The target was the DUF3006 domain-containing protein from Clostridia.

Target sequence: MICIVDRIEETTAVCQREDRSVFTLPLSCLPQGVKEGDVLREENGVFKTDPDETSERRKRIRQKMKNLFSLAPVFLS

Starting antibody Fv, with each chain numbered sequentially: VH: EVQLQQSGAELVKPGASVKLSCTASGFTYTDIYVHWVKQRPEQGLEWIGRIRLENGGTKYDPKFQGKATITADTSSNSAYLQLSSLTSEDTAVYYCSRTVRFPAREYWGQGTLVTVSA VL: DIQMTQSPSSLSASLGGKVTITCKASQDINKTLAWYQHKPGKGPRLLIHYASMLQPGIPSRFSGSGSGRDYSFSISNLEPEDIATYYCLQTLNLRTFGGGTKLEIK

Predicted complex (target, then binder):
């Protein structure tokens, strides 16, 4: 299972699944140093950060922003 | 071992203000949240608010906005709760706690009694 | 804001017995709920976080369960040291304590 850390409220990570449903995880169950925006991969109840998927997600967001600006130059200042 | 020491009991008059302190010793962690909690006599616990020490960001329960102000001084490892325009409803024991993200830990002070009396 | 309804407000039970306390949230809190023990003259003591995860050093006779809006906390094999007031706390958005349950042992 893959999810993204949407935000961290003190010691609880609020995560979003690919279907956009929300769930939480305690930081005690996550790798040290987990940050908002990280992608988590769950296998057999163990959550790990996925740096490659985190990077791929950032690339997709960047490309969407680039495409948005390209398609709507009249609407931007 | 980490310990949180709160300031001593306060006896204050209605309409005045009071500033309570919570000082950590043996504490070397970063990314810390300091919470304040109120307990009136024969009443339950109420969360007042918190400050994130890393950036000074505060959040409050709406019931305490305008009543409580939470500040911190990282050079002295201290956090403060200021209560304004005191009334008899502010008579309570006030607790501080520290929540650390890494490692995930929670620490509590011993409580400070504030008595508001004419 | 998230409301927490804790039941019952007080309990009386025998040594060695079992008690159960419940908390209901006004909305789904995704297991972001903790259980605390509070004795006069001391700061609250965290027993359970994330609905069911026992803190280090807390005896296994303390337990928690639940999901969504509905959460339960139980103490089995009651001991004299368990005389206290118990609170749930939601931490999903801000923090909200339940009203508390005063436990007496007869």
């Amino acid at each position: 299972m893959i999810c993204i850390v949407d935000r961290i409220e003190e010691t609880t990570a609020v995560c979003q699944r690919e279907d956009r449903s929300v769930f939480t995880l305690p930081l005690s169950c996550l790798p040290q140093g987990v940050k908002e925006g990280d992608v988590l991969r769950e296998e057999n109840g163990v959550f790990k950060t996925d740096p490659d998927e985190t990077s791929e997600r950032r690339k997709r967001i960047r490309q969407k922003m680039k495409n948005l600006f390209s398609l709507a130059p009249v609407f931007l200042s | 071992e980490v310990q949180l020491q709160q300031s001593g009991a306060e006896l204050v008059k209605p309409g005045a203000s009071v500033k309570l302190s919570c000082t950590a010793s043996g504490f070397t962690y970063t990314d810390i949240y300091v919470h304040w909690v109120k307990q009136r006599p024969e009443q339950g616990l109420e969360w007042i608010g918190r400050i994130r020490l890393e950036n000074g960001g505060t959040k409050y329960d709406p019931k305490f906005q305008g009543k409580a102000t939470i500040t911190a001084d990282t050079s002295s490892n201290s956090a403060y709760l200021q209560l304004s325009s005191l009334t008899s409803e502010d008579t309570a024991v006030y607790y501080c706690s520290r929540t650390v993200r890494f490692p995930a830990r929670e620490y509590w002070g011993q409580g400070t009694l504030v008595t508001v009396s004419a | 804001d998230i409301q927490m309804t804790q039941s019952p407000s007080s309990l009386s039970a025998s040594l060695g017995g079992k008690v159960t306390i419940t908390c209901k949230a006004s909305q789904d809190i995704n297991k972001t709920l903790a259980w605390y023990q509070h004795k006069p003259g001391k700061g609250p003591r965290l027993l359970i976080h994330y609905a069911s995860m026992l803190q280090p050093g807390i005896p296994s006779r303390f337990s928690g369960s639940g999901s969504g809006r509905d959460y339960s906390f139980s103490i089995s094999n009651l001991e004299p040291e368990d005389i206290a007031t118990y609170y749930c706390l939601q931490t999903l958005n801000l923090r909200t304590f339940g009203g508390g349950t005063k436990l007496e042992i007869k």

All structures and binding outcomes here were predicted from modelled complexes, and none was measured.

## Heavy-chain R101D and light-chain M53H

The model said that heavy-chain R101D with light-chain M53H weakened the interface. In the starting design, which stayed the parent, R101 in CDR-H3 lay against target I8, E10 and L27 and hydrogen-bonded to the E10 backbone. M53 in CDR-L2 touched target P26 and C29. The variant could not be placed reliably. An aspartate near target E10 may have been repelled, but the two edits' effects could not be separated.

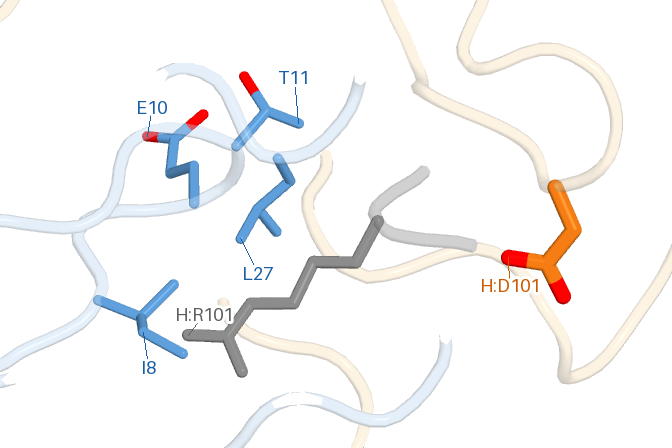
Heavy-chain R101D overlaid on the parent's pose, with the old side chain in gray, the new in orange, and target I8, E10, T11 and L27 in blue. Each close-up shows one of several predicted models, with close polar atoms joined by dashes; only those that persist from model to model count as bonds in the text.

## Heavy-chain Y33H and light-chain Y50I

With heavy-chain Y33H and light-chain Y50I, the complex was predicted to be less stable. Y33 in CDR-H1 had rested on target E10, while Y50 in CDR-L2 had covered target T24, L25 and P26 and hydrogen-bonded to the T24 backbone. No dependable pose emerged, and losing either broad ring could have been responsible.

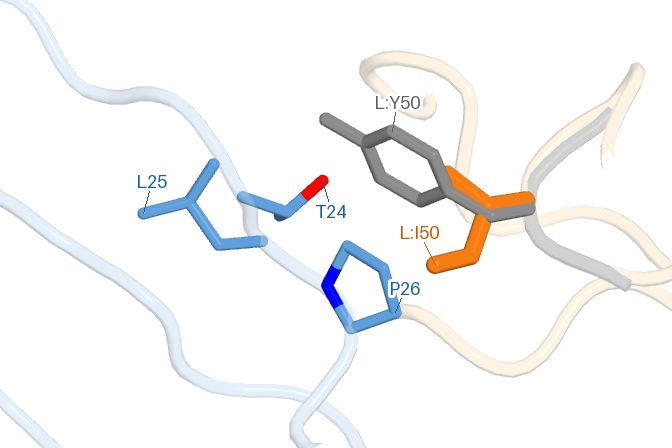
Light-chain Y50I overlaid on the parent's pose beside target T24, L25 and P26.

## Light-chain N30Y

Given light-chain N30Y, the variant was expected to bind better than the parent. This CDR-L1 position kept its packing and backbone hydrogen bond with target T24, and the larger ring also reached target V22. That added nonpolar contact apparently outweighed contacts lost elsewhere with target S28, C29 and G33. The variant became the parent.

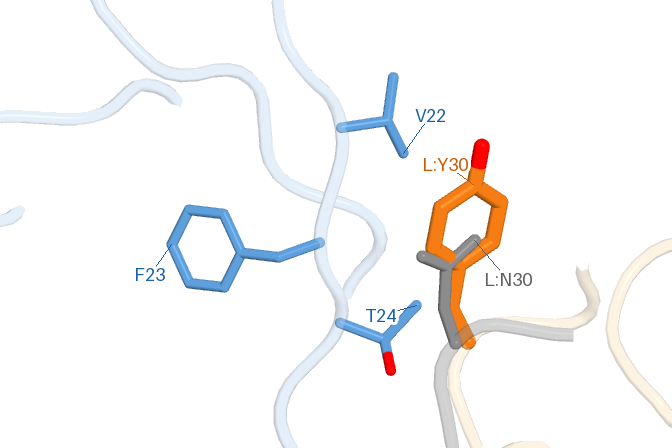
Light-chain N30Y with target V22, F23 and T24.

## Heavy-chain T99I and light-chain R95H

In the model, heavy-chain T99I with light-chain R95H left the interface about as strong as before. Target E10 lost a hydrogen bond from T99 in CDR-H3 and a salt bridge from R95 in CDR-L3. Instead, the histidine packed against it, and the isoleucine grazed target E10 and T11. Packing may have offset the lost polar contacts. Neither edit was kept.

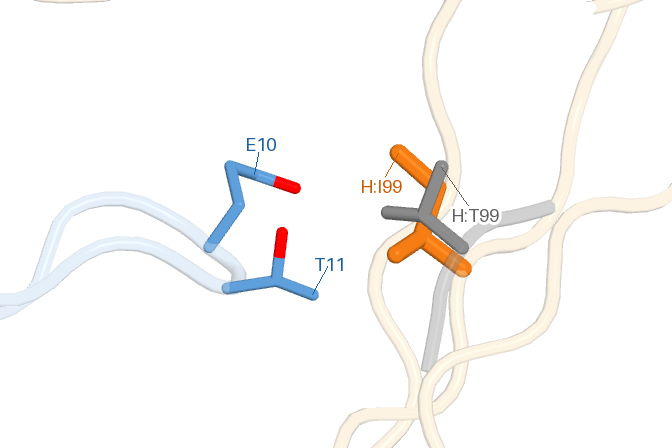
Heavy-chain T99I with target E10 and T11.

## Heavy-chain R101I

Once the binder acquired heavy-chain R101I, the complex was predicted to be about as stable as before. Isoleucine gave up arginine's hydrogen bonds to the backbone of target I8 and E10 and sat against target E10 and T11. A positive charge therefore seemed dispensable here, though the parent kept its arginine.

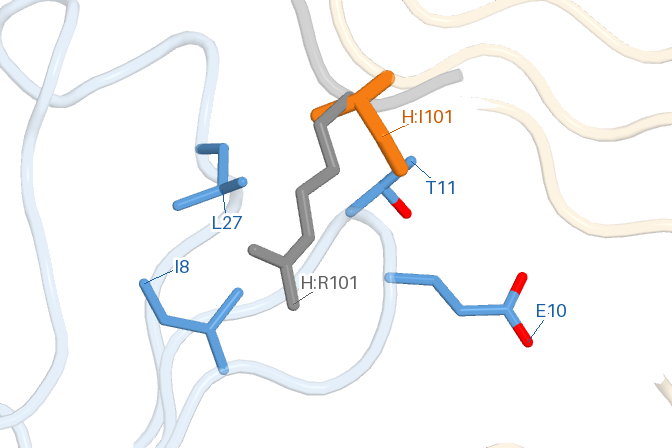
Heavy-chain R101I with target I8, E10, T11 and L27.

## Light-chain Y30V

With light-chain Y30V, the variant was expected to fall short of the parent in binding. Valine preserved the contacts with target T24 but did not reach V22, suggesting that the ring's reach mattered. Elsewhere, heavy-chain Y33 and R101 lost their hold on target E10, and gains such as a salt bridge from R101 to target E36 apparently did not compensate.

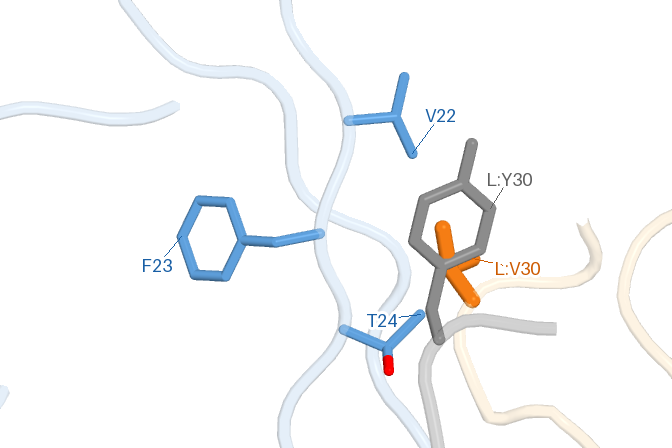
Light-chain Y30V with target V22, F23 and T24.

## Light-chain R95N

The model said that light-chain R95N greatly weakened the interface. The edit removed the salt bridge to target E10 and left no reliable pose. Histidine had been tolerated here alongside heavy-chain T99I, so charge was probably only part of the story. Asparagine may also have been too small to pack against the glutamate.

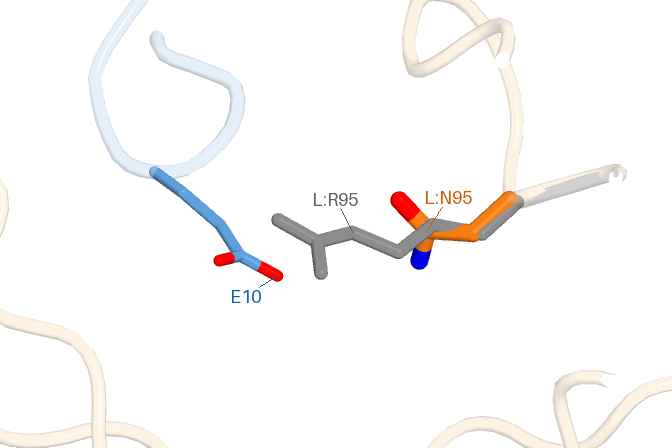
Light-chain R95N overlaid on the parent's pose beside target E10.

## Light-chain Y50S

After light-chain Y50S, the complex was predicted to be less stable. Tyrosine had spanned target T24, L25 and P26 and hydrogen-bonded to T24, whereas serine only brushed P26. Light-chain T32 also lost touch with target T12. A hydroxyl without the ring appeared too short to serve this strand.

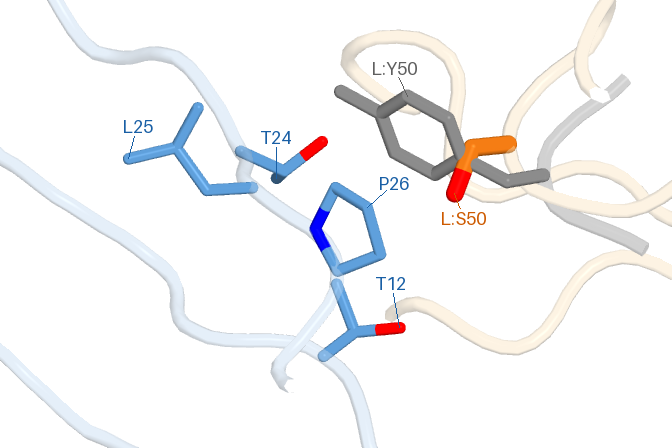
Light-chain Y50S with target T12, T24, L25 and P26.

## Heavy-chain H35Y and light-chain L92I

Given heavy-chain H35Y and light-chain L92I, the variant was expected to bind less well than the parent. In CDR-L3, isoleucine replaced glancing contacts with packing on target V14 and a backbone hydrogen bond to target R7. In CDR-H1, tyrosine merely leaned on target E10 where histidine had hydrogen-bonded, and heavy-chain R101 lost its E10 contacts too. That disruption was a plausible cause, although neither edit was tested alone.

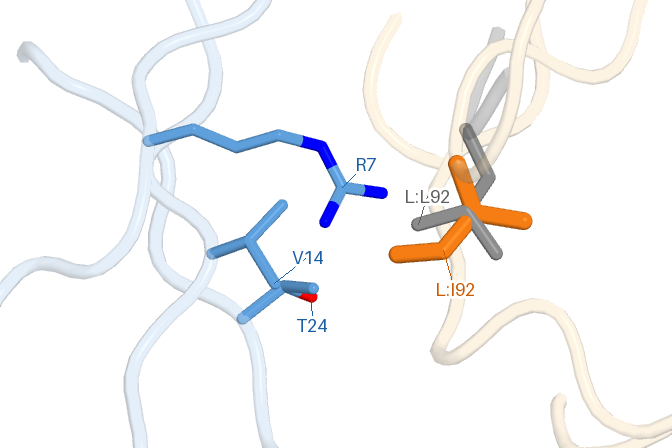
Light-chain L92I with target R7, V14 and T24.

## Light-chain Y30S

According to the model, light-chain Y30S weakened the interface. Like valine, serine held on to target T24 but missed V22, and new contacts elsewhere with target S28, G33 and V34 did not rescue it. Of the four residues seen here, only tyrosine reached V22, which probably explained its advantage.

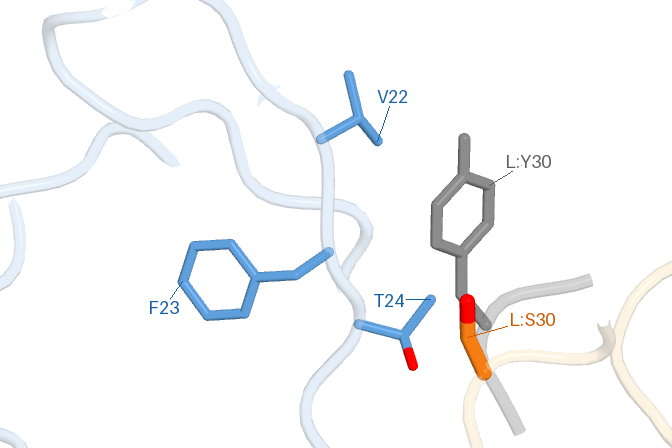
Light-chain Y30S with target V22, F23 and T24.

## Heavy-chain F102K

With heavy-chain F102K, the complex was predicted to be more stable. Phenylalanine in CDR-H3 had lain against target L27 and Q32. Lysine instead hydrogen-bonded to the backbone of target L27 and L30. Carbonyls at the end of a short helix often lack partners, which may have suited its flexible, positively charged side chain. The edit was carried forward.

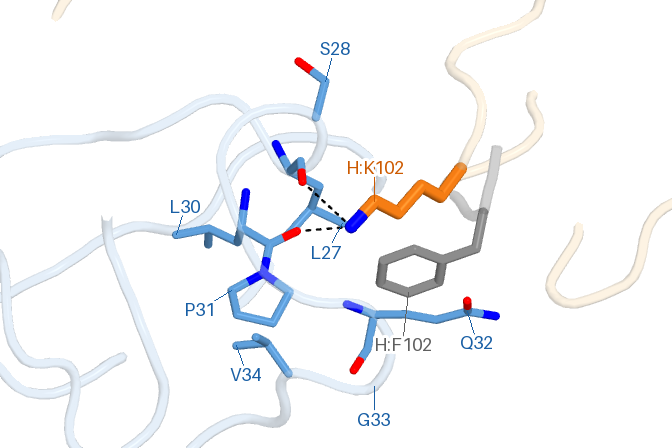
Heavy-chain F102K with target L27, S28 and L30 through V34.

## Light-chain M53N

The light-chain M53N variant was expected to trail the parent in binding. Methionine had rested on target P26, while asparagine made no lasting contact with the target. A short polar side chain was probably a poor match for proline's nonpolar ring.

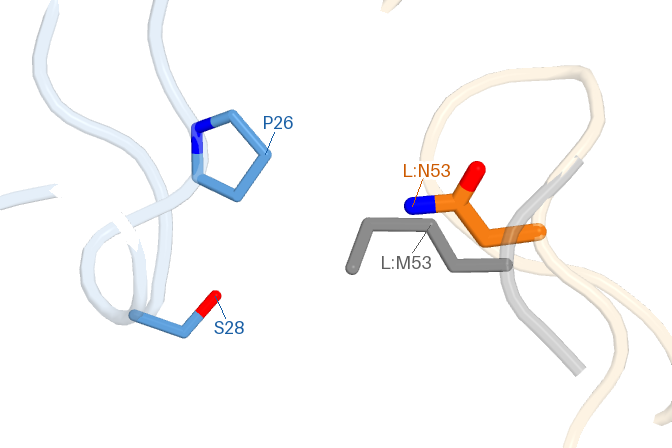
Light-chain M53N with target P26 and S28.

## Heavy-chain K102L

The model said that heavy-chain K102L left interface strength roughly unchanged. Leucine traded lysine's hydrogen bonds for packing against target L27 and S28, and light-chain Y50 picked up target T12. The site seemed to accept either kind of interaction. Lysine stayed in the parent.

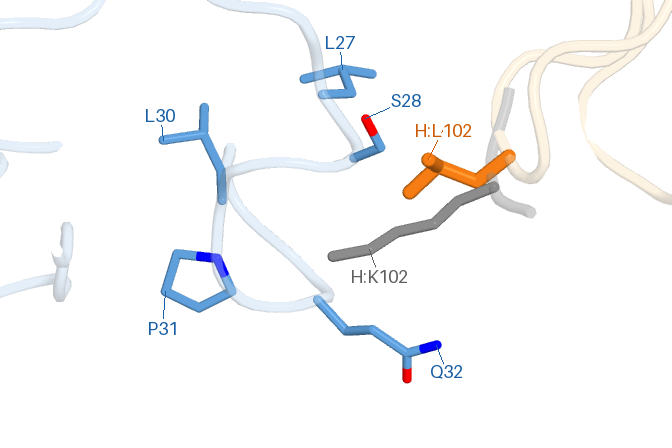
Heavy-chain K102L with target L27, S28, L30, P31 and Q32.

## Light-chain T91Y and R95P

Once the binder acquired light-chain T91Y and R95P, the complex was predicted to be far less stable. In the parent's CDR-L3, T91 had only skimmed target E9, while R95 had paired with target E10. The variant had no trustworthy pose. Proline removed the charge and could have distorted the loop, though crowding by tyrosine was also possible.

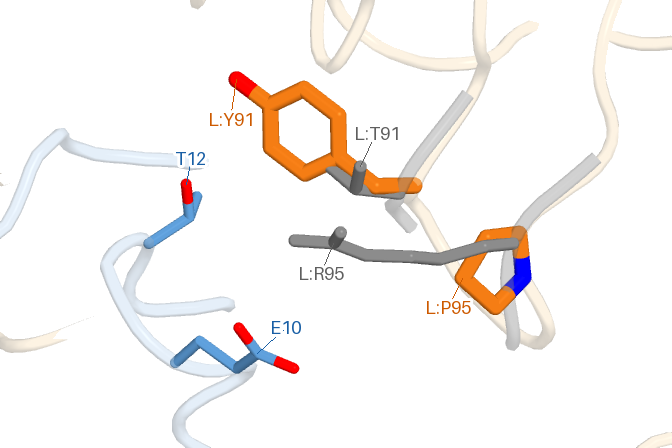
Light-chain T91Y and R95P overlaid on the parent's pose beside target E10 and T12.

## Light-chain T32L

Given light-chain T32L, the variant was expected to fall far short of the parent in binding. Threonine in CDR-L1 had nestled against target T12 and T24. Leucine may have been too bulky for that space, but without a reliable pose this remained a guess.

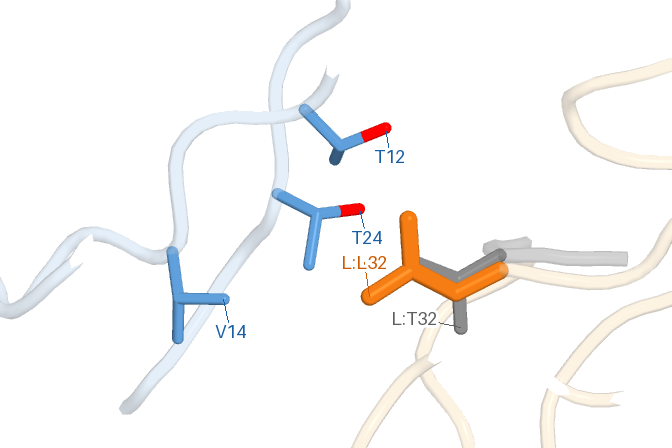
Light-chain T32L overlaid on the parent's pose beside target T12, V14 and T24.

## Heavy-chain T99L and light-chain Y50W

In the model, heavy-chain T99L with light-chain Y50W greatly strengthened the interface. Leucine exchanged a hydrogen bond to target E10 for packing against E10 and T11. Tryptophan still covered target T24, L25 and P26 and hydrogen-bonded to T24, though no longer to its backbone. Heavy-chain K59 lost its salt bridge to target E9. The larger side chains may have filled the interface better, but neither could take the credit alone. Both joined the parent.

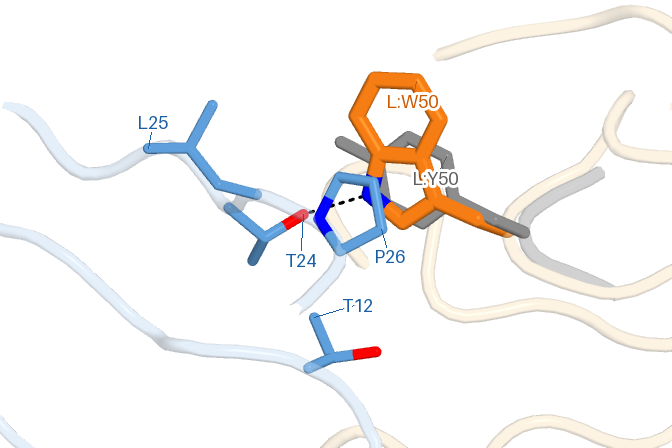
Light-chain Y50W with target T12, T24, L25 and P26.

## Light-chain M53Q

After light-chain M53Q, the complex was predicted to be less stable. Glutamine still touched target P26, so losing that contact was not the explanation. Its polar amide may have suited proline less well than methionine did. Elsewhere, heavy-chain R101 lost contact with target I8, and heavy-chain K102 lost its hydrogen bond to target L27. The edit was dropped.

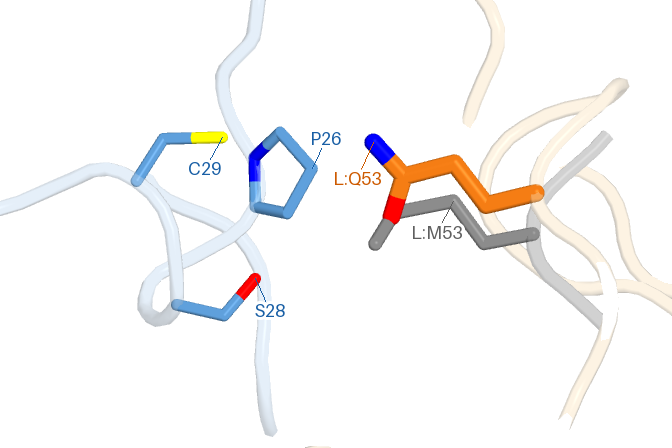
Light-chain M53Q with target P26, S28 and C29.

## What this target wanted

The best design carried heavy-chain T99L and F102K and light-chain N30Y and Y50W. It had a confidently modelled interface and was predicted to bind far better than the start.

Final sequence: VH: EVQLQQSGAELVKPGASVKLSCTASGFTYTDIYVHWVKQRPEQGLEWIGRIRLENGGTKYDPKFQGKATITADTSSNSAYLQLSSLTSEDTAVYYCSRLVRKPAREYWGQGTLVTVSA VL: DIQMTQSPSSLSASLGGKVTITCKASQDIYKTLAWYQHKPGKGPRLLIHWASMLQPGIPSRFSGSGSGRDYSFSISNLEPEDIATYYCLQTLNLRTFGGGTKLEIK

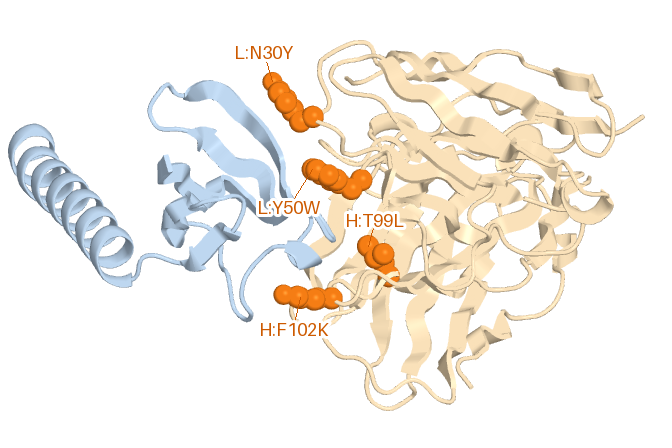
The final complex, with the target in pale blue, the binder in pale orange and the side chains changed from the start as orange spheres.

Along target V22 to P26, the predictions favored broad, largely nonpolar side chains on the light chain: tyrosine at 30, a large aromatic at 50 and methionine at 53. Smaller residues at 30 and 50 fared worse, as did amides at 53, and replacing the compact T32 with leucine was especially costly.

Around target E10, they favored a salt bridge from light-chain R95, surrounded by packing from heavy-chain Y33, L99 and R101, with the leucine tested only alongside light-chain W50. Heavy-chain 101 also accepted isoleucine. Near target L27, heavy-chain 102 did well with lysine bonding to the backbone and about equally well with leucine packing nearby.

The predictions argued strongly against asparagine at light-chain 95. Proline there, aspartate at heavy-chain 101 and tyrosine at heavy-chain 35 also looked worth avoiding, though each was seen only with a second edit.